Q: A methionine near the end of the target's chain sits at the heart of this site. The target is the addiction module toxin RelE from Campylobacter: MYEIVYYNNKITKFINSLESSYKEKAYKMIQELAINGNKLDEQHSKTRCDDIFKIRLKTPRHSIRIFYAFETKLFILHAYAKKDNATKNKDLEICVKRLKDIKRMLTV

The starting binder is a nanobody: EVQLVESGGGLVQPGGSLTLSCAASGFTVSNNNLAWYRQAPGKKRELVAFILVEGAAIYMDSVKGRFTISRDNAKNSVYLQMNSLRAEDTAVYYCAAARKRTGFVSWGQGTLVTVSS

Computed backbone of the complex, before any changes:
């Protein structure tokens, strides 16, 4: 079972702002990853970065993305509601930078 | 000149507490990822805890719940609060900074913590 580490408190604040049923589902999905390890299915997919994966959680109003990576722990790198407007791969770039920071500290 | 200076090590009984301090000069702790490492006699240096610029703190499993890493930007310092100390925590503790500008890790000289009856 992996320890779950959130990169910052903005991630948990975002998840906690979701409607109760979707908040509970998001945390259950993260807990399932921590217990069972990584998986791929309709709600869990790769990004174009090999080490970064995402949860897709569809709500009536929004498409929610939660980005994560497995190293020695399960790191939750970023979470947001996908907007129609593409500020292009900006959210993935945030995750890449965050994972690079984590990896650098783990291997020093 | 970049410098990291650790202090606060010493001899302590099991169950005791110590606070390690690391004063930085030549760079700003607020803009850099910071860590504590330790090396016990005859063992490899190992990560204890790190704190990211964004504030996330990560701990090795054996110290989680007992140790706390923190940063004081006003004093340009990083700390390690060590509680519920055990004999296996005996080691030289090193402060380190991952310098964003150079990519180099800057190290202090270390401070000895001995946990013994």
């Amino acid at each position: 079972m992996y320890e779950i580490v959130y990169y910052n408190n903005k991630i948990t604040k975002f998840i906690n702002s979701l409607e109760s049923s979707y908040k509970e589902k998001a945390y259950k999905m993260i807990q399932e990853l921590a217990i069972n390890g990584n998986k791929l299915d309709e709600q869990h997919s790769k990004t174009r970065c090999d080490d970064i994966f995402k949860i897709r959680l569809k709500t009536p109003r929004h498409s929610i993305r939660i980005f994560y990576a497995f190293e020695t722990k399960l790191f939750i790198l970023h979470a947001y509601a996908k907007k129609d407007n593409a500020t292009k791969n900006k959210d993935l770039e945030i995750c890449v930078k965050r994972l690079k920071d984590i990896k650098r500290m783990l291997t020093v | 000149e970049v410098q990291l200076v650790e202090s606060g090590g010493g001899l302590v009984q099991p169950g005791g507490s110590l606070t390690l301090s690391c004063a930085a000069s030549g760079f700003t702790v607020s803009n850099n990822n910071l860590a504590w490492y330790r090396q016990a006699p005859g063992k490899k240096r190992e990560l204890v805890a790190f704190i990211l610029v964004e504030g996330a703190a990560i701990y090795m499993d054996s110290v989680k719940g007992r140790f706390t890493i923190s940063r004081d930007n006003a004093k340009n310092s990083v700390y390690l609060q060590m509680n519920s100390l055990r004999a296996e925590d005996t080691a030289v503790y090193y402060c380190a900074a991952a310098r964003k500008r150079t990519g180099f890790v800057s190290w202090g000289q270390g401070t000895l913590v001995t946990v013994s009856s």

How does it meet that methionine?

A: Binder Asn33 and Phe50 rest against target Met105, and binder Tyr37 hydrogen-bonds to its backbone. Nearby, the binder's CDR2 loop covers target Tyr7, while CDR3 reaches target Arg104. Numbering runs sequentially along each chain, without an antibody scheme. All structures and binding effects here are computed, not measured. Each step is compared with the reference, the best design so far, and its replacements carry forward only if it outranks that design.

Q: Would Phe50Val with Phe104Tyr in the binder help or hurt the interaction?

A: Neither, really, in the prediction. Phe50 touches target Ile102, Met105 and Leu106, whereas the smaller valine reaches only Met105. Either ring at binder position 104 merely grazes target Arg104. The contacts don't explain why the lost packing costs so little.

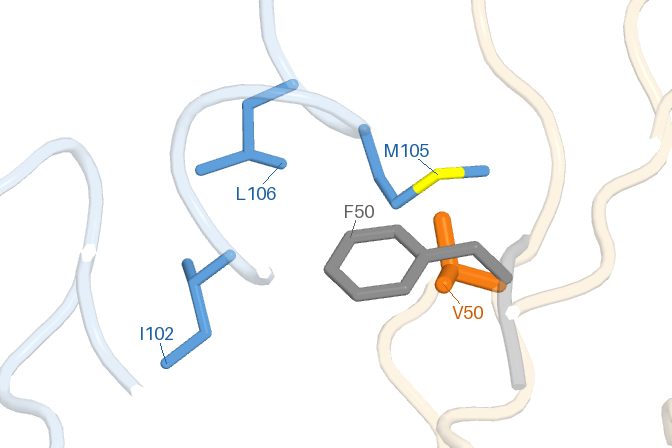
Phe50Val beside target Ile102, Met105 and Leu106, with the old side chain gray, the new one orange and target residues blue. In every panel, a dashed line is a polar contact in that particular model; a bond that most other predictions lack is treated as absent in the text.

Q: Is the Ile58Val and Thr102Gly variant better, worse or tied?

A: Far better, as computed, and it becomes the reference. Residue 58 stays against target Lys73 and trades Val5 for Phe75. Gly102 brushes target Arg104, where threonine has no lasting contact, and binder Tyr37 gains a hydrogen bond to the target's Thr107 backbone. Glycine's flexibility may help CDR3 settle, but neither replacement can take sole credit.

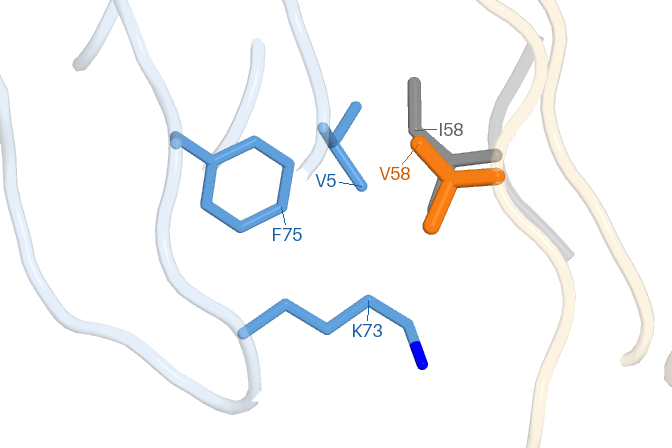
Ile58Val with target Val5, Lys73 and Phe75.

Q: What would Ala35Val with Phe50Ile do to target engagement?

A: Much weaker engagement is predicted. Val35 sits more firmly against target Met105 than alanine does, but Ile50 gives up target Leu106. Binder Glu54 loses target Tyr7 and Asn8, and the bond to target Thr107 goes. Two branched side chains beside the methionine might shift the binder.

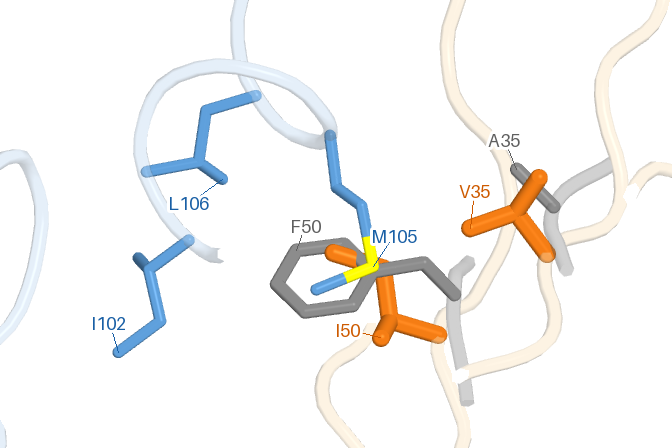
Phe50Ile and Ala35Val near target Ile102, Met105 and Leu106.

Q: Does the Leu52Ile and Phe104Tyr variant bind less well than the reference?

A: Yes, far less well in the model. Isoleucine keeps leucine's contact with target Tyr7, Tyr104 loses a faint touch on target Arg104, and the bond to target Thr107 again disappears. These small changes hardly account for so large a drop.

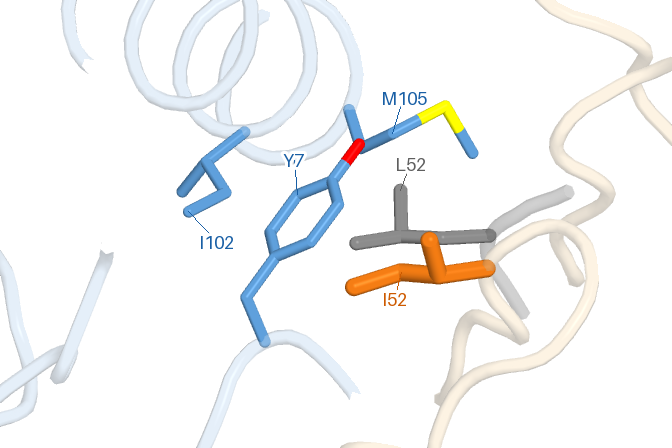
Leu52Ile with target Tyr7, Ile102 and Met105.

Q: If the binder carried Glu54Tyr and Val58Ile, would binding get stronger?

A: No, it is expected to weaken greatly, and the variant cannot be placed reliably. In the reference, Glu54 lies against target Tyr7, hydrogen-bonds to Asn8 and forms a salt bridge with Arg98, which neutral tyrosine cannot make. Val58Ile also undoes an earlier replacement beside target Lys73 and Phe75, so either could contribute.

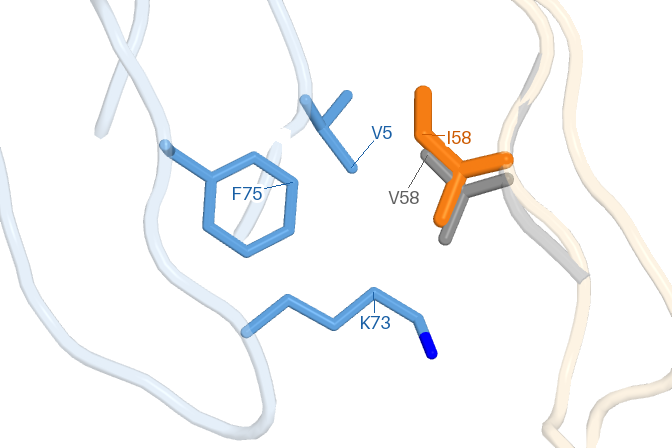
Val58Ile beside target Val5, Lys73 and Phe75.

Q: Would Ala56Leu with Lys100Gln bind any differently from the reference?

A: Yes, more strongly by prediction, making this the new reference. Alanine reaches only target Tyr7, while leucine extends across a hydrophobic patch that includes Val5 and Ile102. Lys100 only skims target Arg104, whereas glutamine hydrogen-bonds to target Asp101. Either gain might outweigh the lost bond between binder Glu54 and target Asn8.

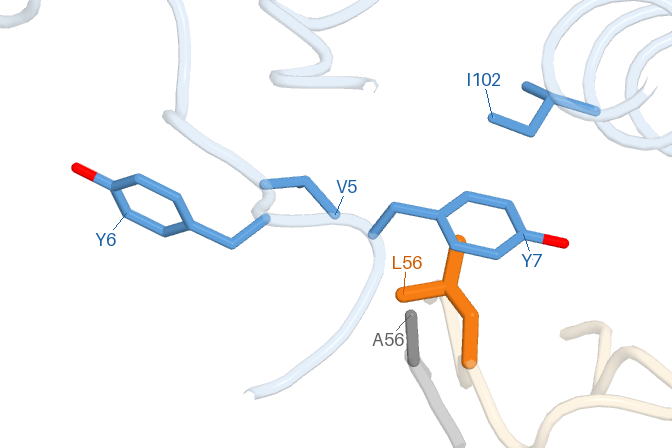
Ala56Leu among target Val5, Tyr6, Tyr7 and Ile102.

Q: Would Leu56Ile with Gly103Leu help or hurt?

A: Hurt, the model suggests. Isoleucine, branching closer to the backbone, keeps target Tyr7 but misses Val5 and Ile102. Leu103 loses glycine's backbone hydrogen bond to target Arg104 and finds no steady partner. Both losses are plausible causes.

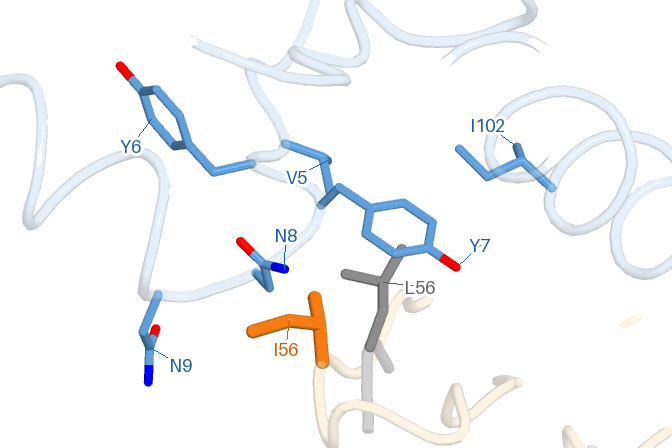
Leu56Ile near target Val5, Tyr7, Asn8 and Ile102.

Q: How would you tag Leu34Met with Phe50Trp: better, worse or tie?

A: Far worse, as predicted, with no trustworthy bound arrangement. Tryptophan may be too bulky where Phe50 meets target Ile102, Met105 and Leu106. Leu34 hardly reaches target Met105, but that doesn't clear its replacement of blame.

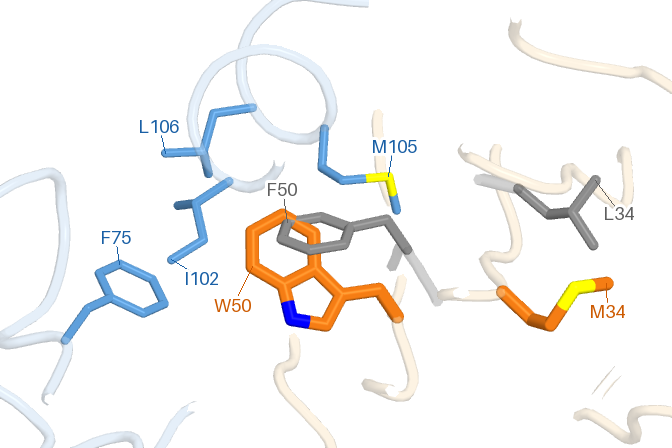
Phe50Trp and Leu34Met with target Phe75, Ile102, Met105 and Leu106.

Q: What is the consequence of Arg101Leu for engagement?

A: Probably stronger engagement, by the computation, and this becomes the reference. Arginine puts a positive charge beside target Lys97. Leucine lies against Lys97 and Lys100 of the target, keeps a backbone hydrogen bond to Asp101 and adds one to Lys100. It likely relieves repulsion while suiting the lysines' hydrocarbon stems. Binder Asn33 also gains a bond to target Asp101, though binder Gly103 loses its bond to target Arg104.

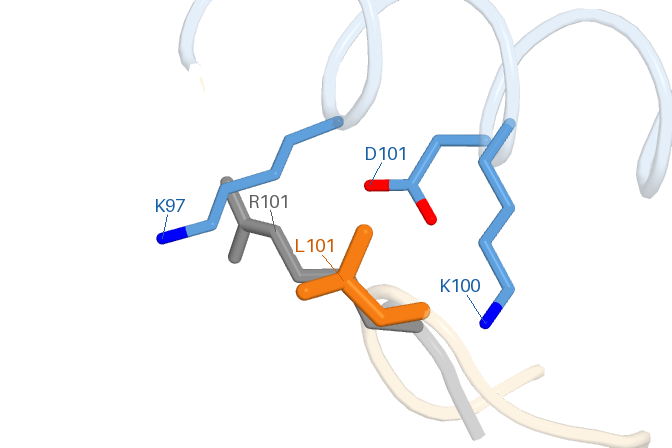
Arg101Leu beside target Lys97, Lys100 and Asp101.

Q: Does the Gly103Asn variant bind less well than that reference?

A: No, it is predicted to bind about as well, so glycine stays. Both residues only graze target Arg104, and the added amide finds no firm partner on the target.

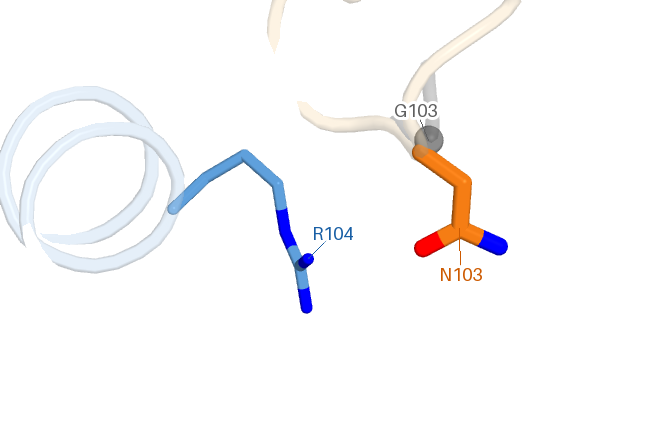
Gly103Asn near target Arg104.

Q: With Leu34Met alone, would binding get stronger?

A: No, modelled binding weakens sharply. Either side chain scarcely meets target Met105, yet binder Asn33 loses its bond to target Asp101 and binder Leu101 leaves target Lys100, despite new backbone bonds to target Arg104. Position 34 usually faces a nanobody's core, so the replacement may disturb the loops from within.

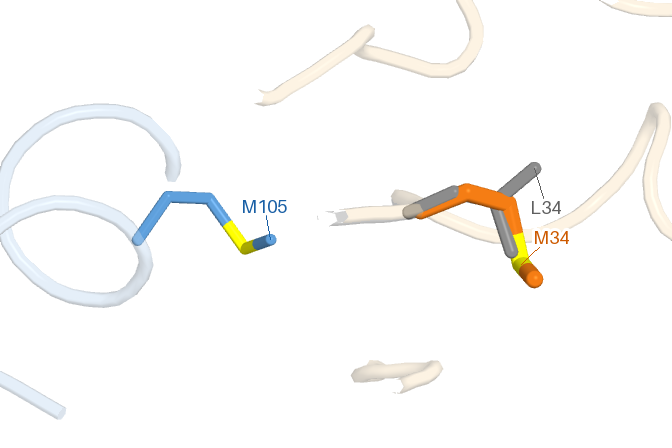
Leu34Met with target Met105.

Q: Would Tyr59Gln leave the binder binding any differently?

A: Yes, more weakly in the prediction. The backbone hydrogen bond to target Lys73 survives, but binder Phe50 loses target Ile102 and binder Val58 loses target Phe75, while binder Met60 picks up target Leu106. The tyrosine ring may brace its neighbours.

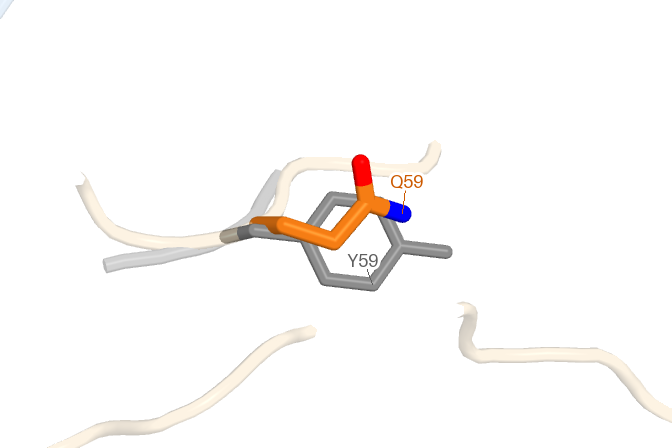
Tyr59Gln, with no target residue close enough to be drawn.

Q: Does Leu101Tyr help or hurt?

A: Neither, really, as computed, and leucine stays. Tyrosine holds target Lys97 and the backbone bond to Asp101, and leans on Asp101 in place of Lys100. It too avoids a positive charge here, which may explain the tie.

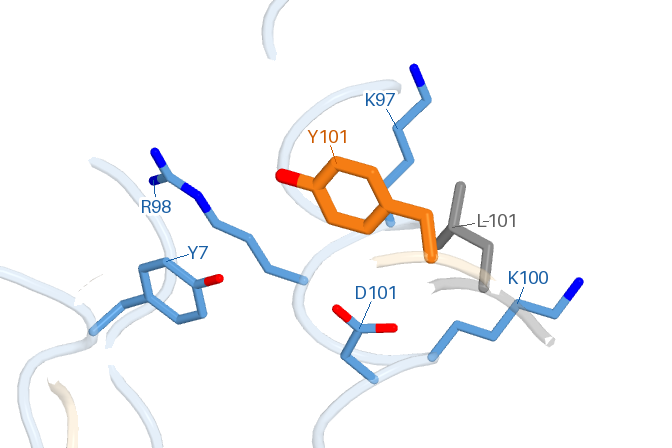
Leu101Tyr among target Tyr7, Lys97, Arg98, Lys100 and Asp101.

Q: Better, worse or tie for Phe50Lys with Glu54Tyr?

A: Much worse by prediction, and no dependable complex emerges. Lysine would bring a charge against the nonpolar target Ile102, Met105 and Leu106. Tyrosine would forfeit Glu54's salt bridge to target Arg98, and perhaps its hydrogen bond to Tyr7. Their effects can't be separated.

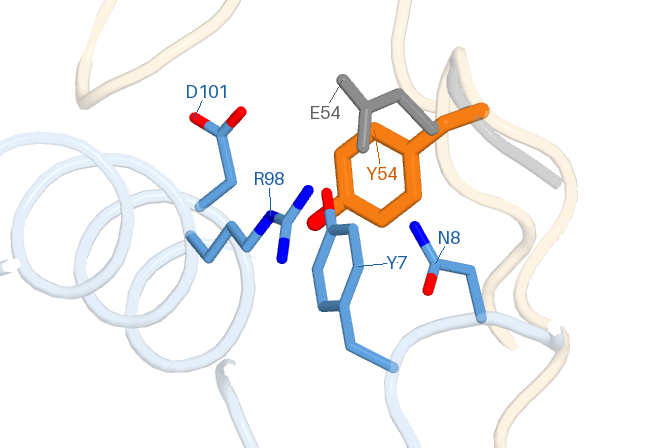
Glu54Tyr, with the variant laid onto the earlier design's pose, near target Tyr7, Asn8, Arg98 and Asp101.

Q: What do you expect for engagement from Leu101Phe with Gly102Tyr?

A: Far weaker engagement is expected. Phe101 keeps none of leucine's steady contacts with target Lys97, Lys100 and Asp101, although Tyr102 retains glycine's backbone bond to target Arg104. Since a ring is tolerated at binder position 101, losing the flexible glycine is the likelier cause, but that is an inference.

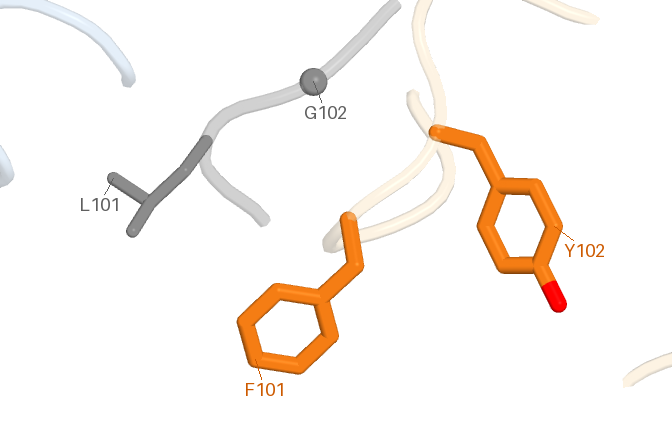
Leu101Phe and Gly102Tyr, with the old binder laid onto the new pose and no target residue near enough to draw.

Q: Does the Glu54Asp and Leu56Ile variant bind less well than the reference?

A: Yes, much less well, as modelled. Aspartate keeps the charge but loses the salt bridge to target Arg98 and the hydrogen bond to Tyr7, perhaps because it is shorter. Ile56 keeps target Val5 and makes a backbone bond with Tyr7, but no longer nestles against Tyr7 or Ile102.

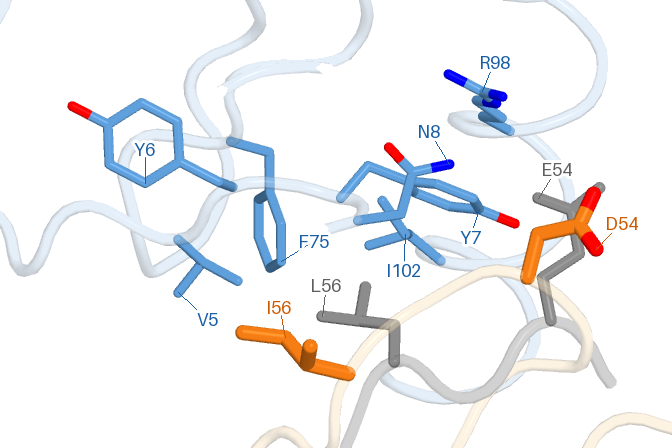
Leu56Ile and Glu54Asp near target Val5, Tyr7, Asn8, Arg98 and Ile102.

Q: If the binder carried Leu52Phe and Gln100Tyr, would binding strengthen?

A: No, predicted binding falls steeply, and the binder's placement is uncertain. Leu52 fits against target Tyr7 and Asp101, while Gln100 by now only brushes that aspartate. Larger rings might crowd this region, though no reliable contacts confirm it.

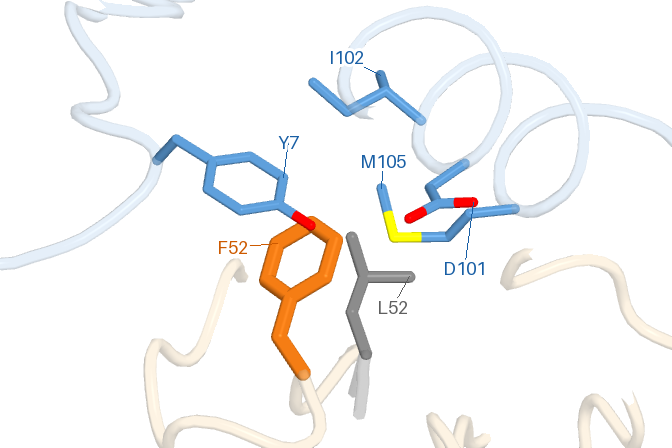
Leu52Phe with target Tyr7, Asp101, Ile102 and Met105.

Q: Would Leu34Gln with Arg99Ser bind any differently?

A: Yes, far more weakly, as computed. Ser99 swaps arginine's faint touch on target Asp101 for a backbone bond to Arg104, and residue 34 still just skims target Met105. But binder Asn33 loses its bond to target Asp101, and binder Leu101 loses target Lys97 and its bond to Lys100. The resemblance to Leu34Met suggests another disturbed core.

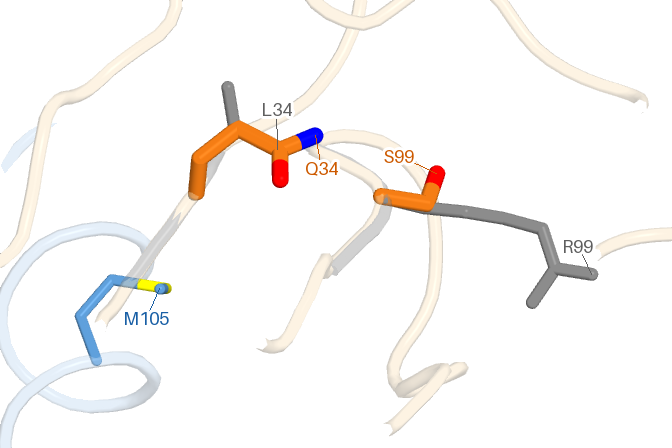
Arg99Ser and Leu34Gln with target Met105.

Q: Which design ranks best overall?

A: The one carrying Ala56Leu, Ile58Val, Lys100Gln, Arg101Leu and Thr102Gly. It is predicted to bind far better than the start, with a confidently modelled interface: EVQLVESGGGLVQPGGSLTLSCAASGFTVSNNNLAWYRQAPGKKRELVAFILVEGLAVYMDSVKGRFTISRDNAKNSVYLQMNSLRAEDTAVYYCAAARQLGGFVSWGQGTLVTVSS

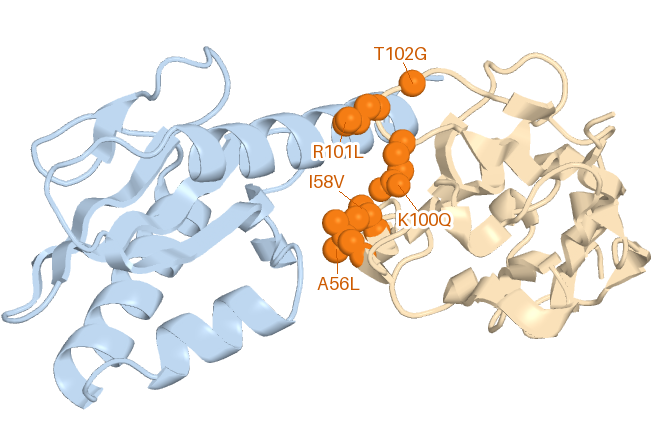
The whole final complex, with the target pale blue, the binder pale orange and side chains that differ from the start as orange spheres.

Q: So what does this target want from a binder?

A: The predictions favor nonpolar cover for its hydrophobic surface: binder Phe50 over target Ile102, Met105 and Leu106, binder Leu52 and Leu56 around target Tyr7, and binder Val58 by target Phe75. Polar contacts surround this, with binder Glu54, Asp61 and Lys64 pairing with target Arg98, Lys73 and Glu3 respectively, and binder Asn33 and Tyr37 supplying hydrogen bonds. In CDR3, they favor leucine or tyrosine at 101, facing the target's lysines, and probably glycine at 102.

They disfavor a positive charge at binder position 101, and replacing Leu34 or Tyr59, whose side chains seem to support the interface indirectly. Variants with tryptophan or lysine at 50, or without Leu52, Glu54 or Leu56, also rank lower, though that evidence comes from paired replacements.